# Recognition of a Clostridium DUF4318 protein by a minibinder

The target was a DUF4318 domain-containing protein from Clostridium.

Target sequence: MSEGFFAKLLKKGFDVELDEKPSDREEFFIEIEKYCAKEYFKFEFIQRTKPAIISINDVTYKCELVQKGRSGWFLDFKEI

Starting binder sequence: SNPLRGLSKDELIEVIRIMIPMMRRAIRRAGLGPEYQRRLRHIERRYRHAEGMSRKELRRWAQSVAVVLRQHLQAAAAQ

All structures and binding outcomes described here were computed from models of the complex, not measured.

## Helix 3 and its neighbours

The first design carried S64N in the binder's third helix, and predicted binding was essentially unchanged. Like serine, Asn64 hydrogen-bonded to the target's Tyr35 and Glu39, and it added packing against Tyr35. Salt bridges from binder Lys56 and Arg59 to target Asp19 and Glu17 disappeared, perhaps offsetting that gain. The starting design was retained.

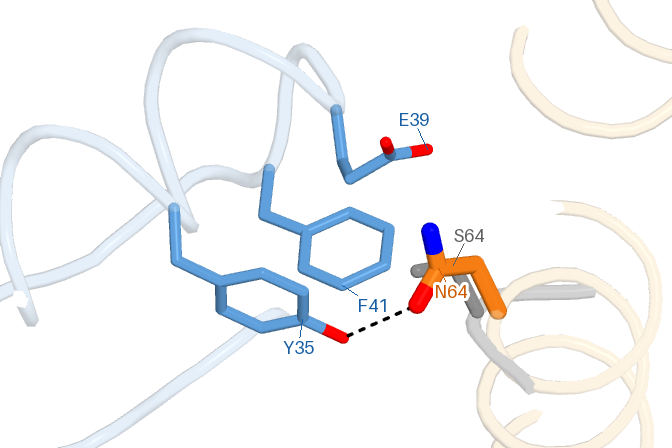
S64N beside target Tyr35, Glu39 and Phe41, with the old side chain gray, the new one orange and target residues blue. In every panel, a dashed line is a polar contact in that particular model; the text goes by what most predictions agree on, which may be fewer bonds.

W61R and A66L, together in helix 3, underperformed in silico and were dropped. Trp61 had only grazed target Glu39; arginine formed a salt bridge with it but also approached the positive Lys38. Leu66 kept alanine's contact with target Leu9, while binder Met19 lost its own. Either repulsion or crowding could have been responsible.

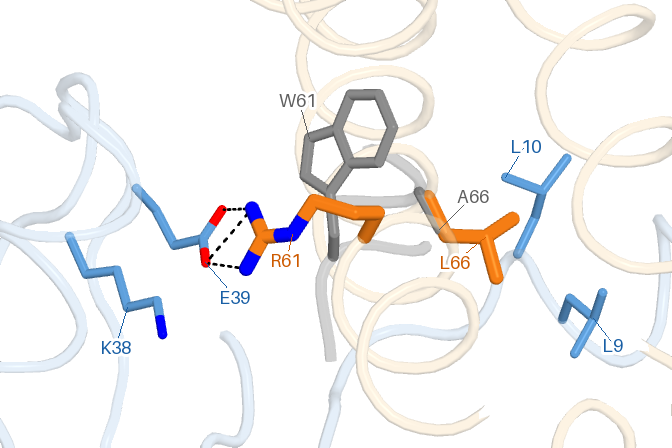
W61R and A66L with target Leu9, Leu10, Lys38 and Glu39.

Further along helix 3, Q71L reduced predicted binding. Gln71 had hydrogen-bonded to the target's Ile56 backbone, Asn57 and Tyr61, while resting against Asn57 and Val59. Leucine kept only the packing with Asn57. Its side chain cannot form hydrogen bonds, which probably explained the loss.

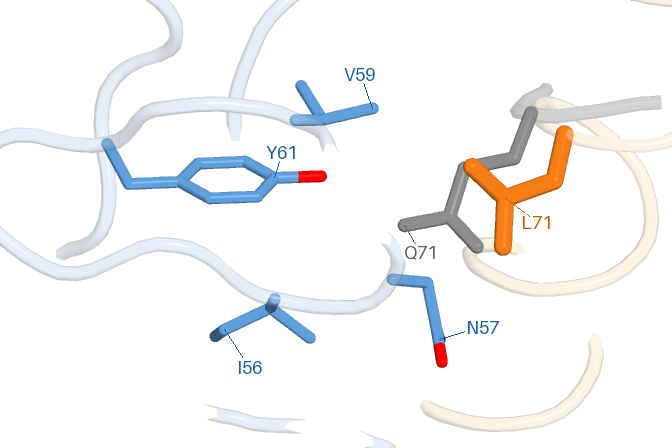
Q71L among target Ile56, Asn57, Val59 and Tyr61.

K56R, near the start of that helix, made no appreciable difference in silico and was not kept. Arginine preserved the salt bridge to target Asp19 and added a hydrogen bond to the backbone of target Leu18, apparently of little value.

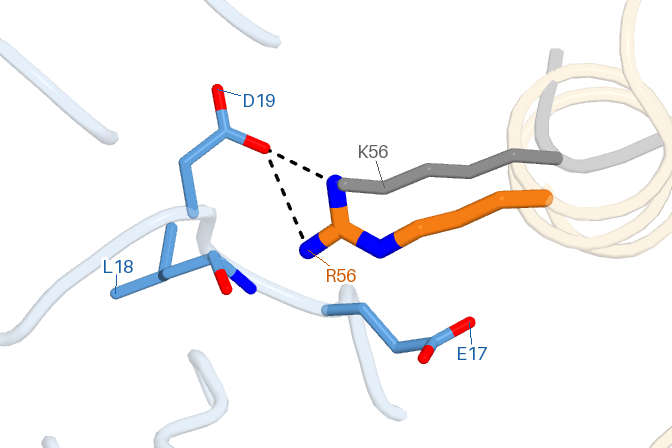
K56R beside target Glu17, Leu18 and Asp19.

When H42R in helix 2 was combined with S64N, the modelled interface improved, making this the best design so far. Arg42 lay against target Tyr40, as histidine had, and Asn64 brought the same gains and losses as before. Because S64N alone had been neutral, the benefit seemed to require Arg42, by itself or with Asn64. The contacts did not show why; binder Arg39 even came close to the similarly charged target Lys42.

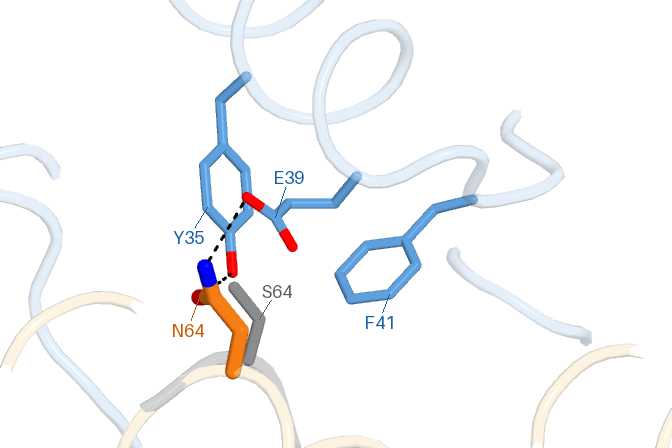
S64N, one change of the pair, with target Tyr35, Glu39 and Phe41.

## Around the target's N-terminus and acidic edge

Made on this new background, L7D in the binder's opening loop and R60M in helix 3 were predicted to destabilize the complex greatly. Leu7 had packed against target Met1 and Phe5, whereas aspartate scarcely reached Phe5, and binder Pro3 lost that ring too. Met60 removed a positive charge near target Lys38 but found no lasting partner. Placing a carboxylate at a hydrophobic patch was the likelier cause, although the changes were not tested separately.

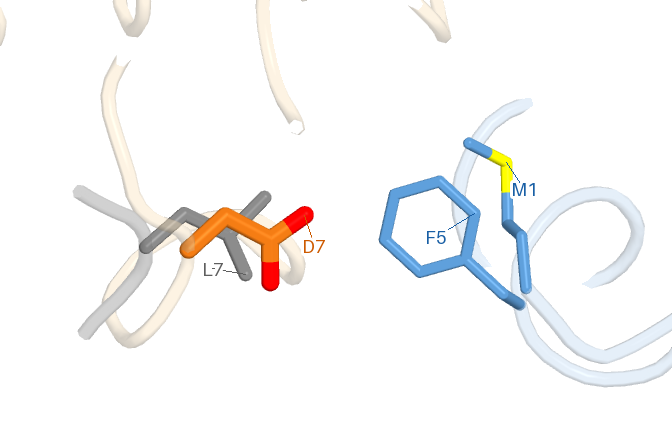
L7D next to target Met1 and Phe5.

V15A and M23A, both in helix 1, left predicted binding about the same and were not adopted. Val15 had touched target Met1, Phe5 and Phe6, while alanine reached only Met1. Position 23 had no persistent contact in either form. Some packing on this patch thus appeared dispensable.

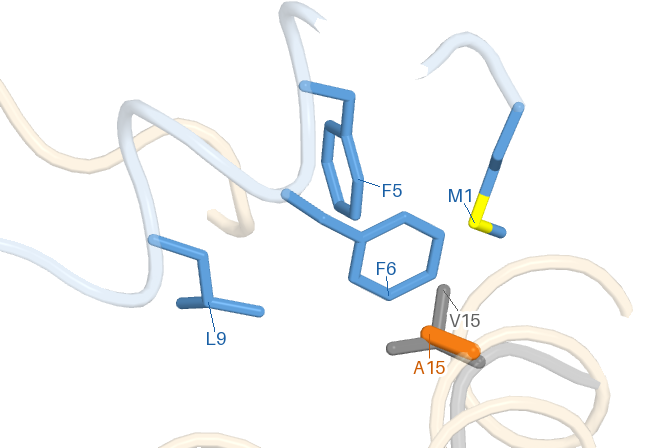
V15A with target Met1, Phe5, Phe6 and Leu9.

K56R was tried again, now on the best design so far, and predicted binding held level. Here Lys56 had no stable target partner, and arginine merely brushed target Glu17. Lysine stayed.

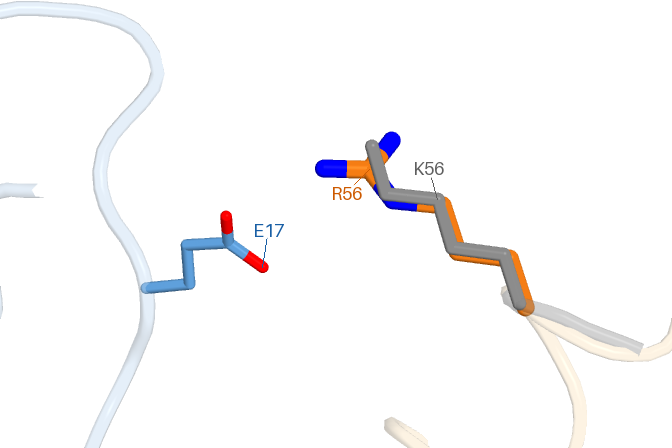
K56R near target Glu17.

## Polar contacts and the surrounding surface

The pairing of R39Y in helix 2 with N64T caused the modelled interface to deteriorate. Arg39 had hydrogen-bonded to target Asn57; tyrosine instead bonded to the target's Glu39 backbone and lay against Glu39, Tyr40 and Phe41. Thr64 kept the hydrogen bond to target Tyr35 and touched Phe41, but lost the bond to Glu39. The new contacts, including salt bridges elsewhere, apparently failed to replace the old ones, though neither change could be blamed alone.

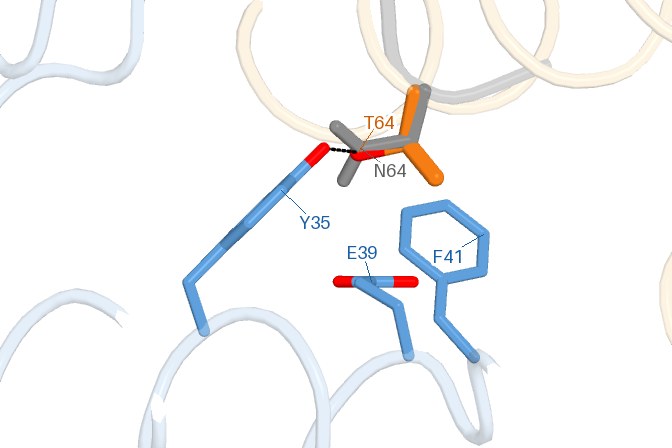
N64T with target Tyr35, Glu39 and Phe41.

R70P in helix 3 sharply reduced predicted binding. Arg70 had hydrogen-bonded to the backbone of target Leu10 and Lys11, packed along those residues and Lys12, and formed a salt bridge with Glu79. Proline maintained none of this, and the binder shifted on the target. Lacking a backbone amide hydrogen, proline may also have disturbed the helix.

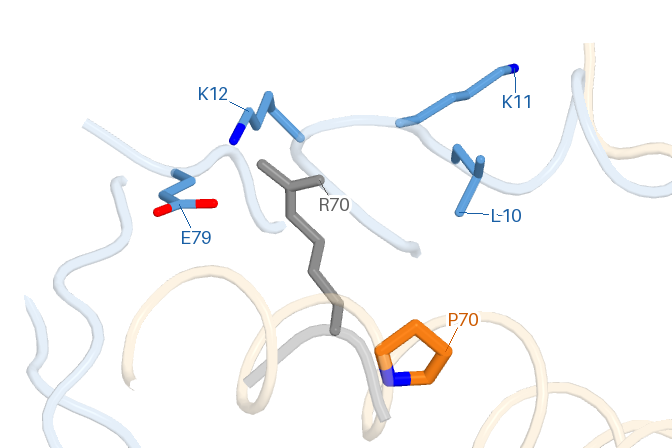
R70P with target Leu10, Lys11, Lys12 and Glu79.

A design with K9R in helix 1 performed in silico much like the best design so far, and was set aside. Neither side chain engaged the target consistently, and the swap preserved the charge.

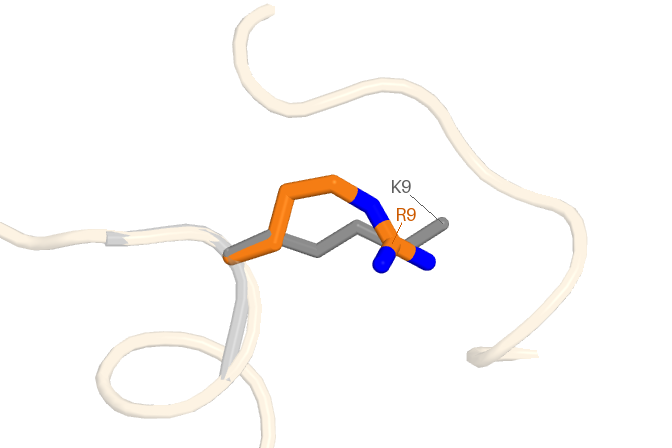
K9R, with no target residue near enough to be drawn.

With Q71V, the modelled interface deteriorated severely. Valine touched target Asn57 but gave up glutamine's hydrogen bonds and its contact with Val59, as leucine had. Its shorter reach and the poor helix propensity of a beta-branched residue may have added to the cost.

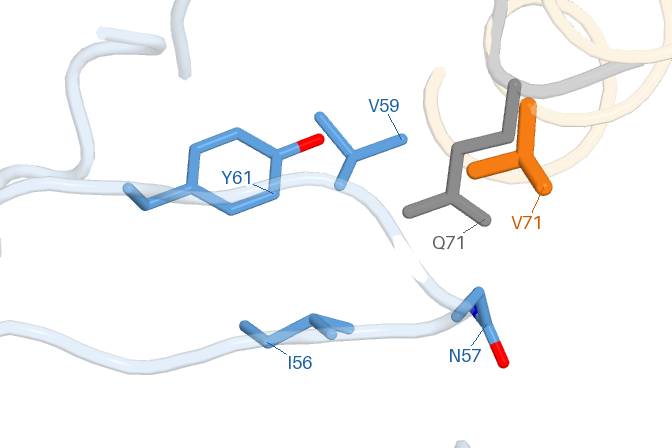
Q71V among target Ile56, Asn57, Val59 and Tyr61.

## The middle of helix 3

A66L, this time alone, underperformed by a wide margin in silico. Ala66 had sat against target Leu9; leucine met Phe6 instead, while binder Pro3 lost target Phe5 and binder Met19 lost target Leu9. That Met19 contact vanished in both designs containing Leu66, suggesting that extra bulk disrupted a closely fitted hydrophobic cluster.

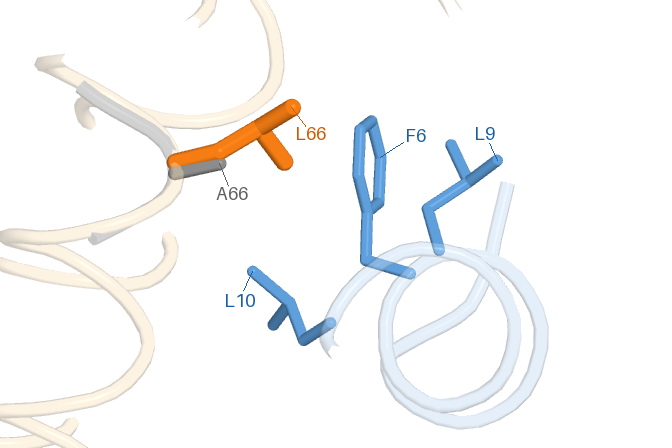
A66L with target Phe6, Leu9 and Leu10.

Together, W61R and N64Q were predicted to destabilize the complex. Arg61, like tryptophan, only skimmed target Glu39. Gln64 still packed against target Tyr35 and Glu39 but hydrogen-bonded only to Tyr35. The longer amide may have fitted less well between them, echoing the bond lost with threonine, although a cost from Arg61 could not be excluded.

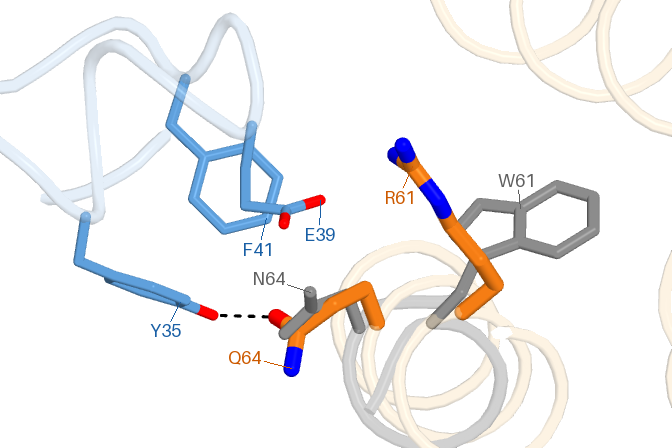
W61R and N64Q with target Tyr35, Glu39 and Phe41.

## Around the target's Asn57 and Val59

Reversing a charge in helix 2 with R39E greatly reduced predicted binding. The change ended the like-charge pairing with target Lys42 but sacrificed the hydrogen bond and packing with Asn57. Glutamate made only glancing contact with the target's Glu39, Tyr40 and Phe41. The hold on Asn57 seemed to matter more than any repulsion from Lys42.

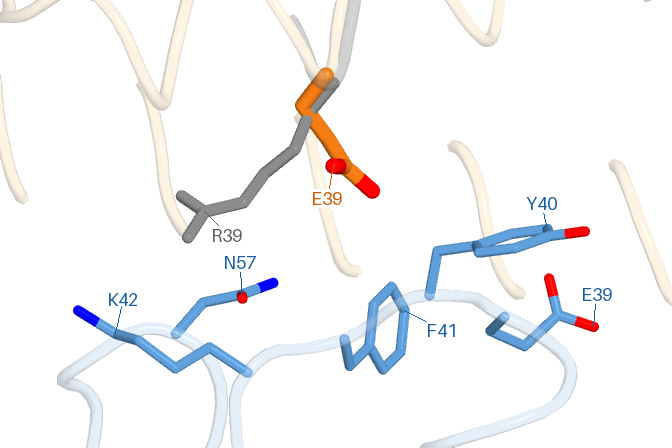
R39E with target Glu39, Tyr40, Phe41, Lys42 and Asn57.

Q74L, toward the end of helix 3, improved predicted binding and was carried forward. Gln74 had hydrogen-bonded to target Glu79, whereas leucine settled against target Val59. A hydrogen bond that competes with water often contributes little, so covering a nonpolar side chain was plausibly the better trade. Binder Arg70 still supplied Glu79 with a partner.

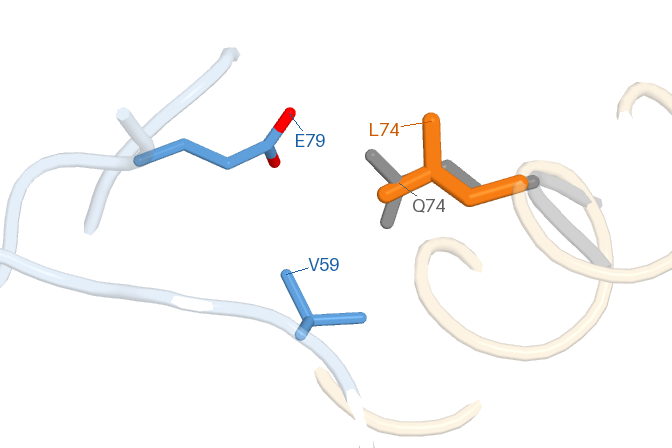
Q74L with target Val59 and Glu79.

Adding R39N and R42Q in helix 2 gave a design that underperformed the Leu74 design in silico. Gln42 kept the contact with target Tyr40, but Asn39 hardly reached Tyr40 or Asn57, and binder Val67 lost target Phe41. The effects were not separated, although every replacement of Arg39 had now coincided with a lost hydrogen bond to Asn57 and a poorer prediction.

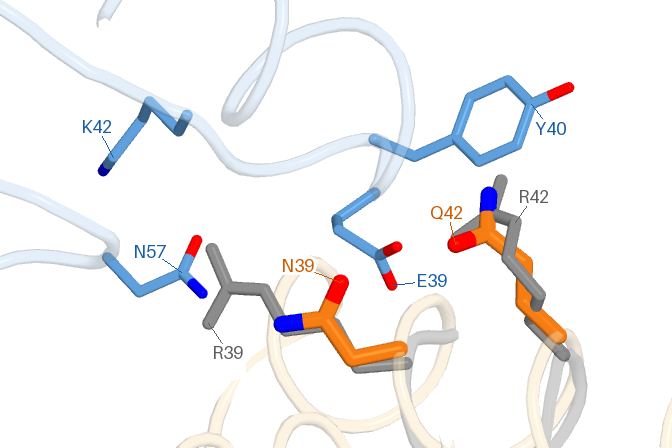
R39N and R42Q with target Glu39, Tyr40, Lys42 and Asn57.

## The whole interface

The best design overall contained H42R, S64N and Q74L. It outperformed the starting design in silico, and its interface was predicted with confidence.

Final binder sequence: SNPLRGLSKDELIEVIRIMIPMMRRAIRRAGLGPEYQRRLRRIERRYRHAEGMSRKELRRWAQNVAVVLRQHLLAAAAQ

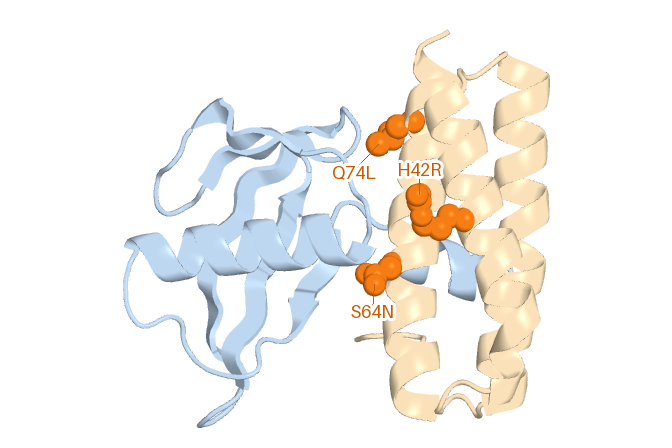
The final complex, with the target pale blue, the binder pale orange and side chains that differ from the start as orange spheres.

The predictions favored a nonpolar binder surface against the target's Phe5, Phe6, Leu9 and Leu10, including leucine at position 7 and a small alanine at 66. Binder Pro3, Leu4, Ile18, Met19 and Leu69 also lined this patch, and Val67 and Val68 met target Phe41, but none of these was varied.

Among polar contacts, the models favored binder Arg70 for the target's Leu10 backbone and Glu79, Gln71 for Ile56, Asn57 and Tyr61, and Arg39 for Asn57. Position 64 accepted serine or asparagine, each bridging target Tyr35 and Glu39. The predicted gains came with Arg42 on target Tyr40, in the company of Asn64, and with hydrophobic Leu74 on target Val59. The changes tried at binder positions 9, 15, 23 and 56 mattered little.

The predictions disfavored bulk at binder position 66, proline at 70, aliphatic side chains at 71 and glutamate at 39. Less certainly, since the evidence came from paired changes, they also argued against aspartate at 7, arginine at 61, tyrosine or asparagine at 39, and threonine or glutamine at 64.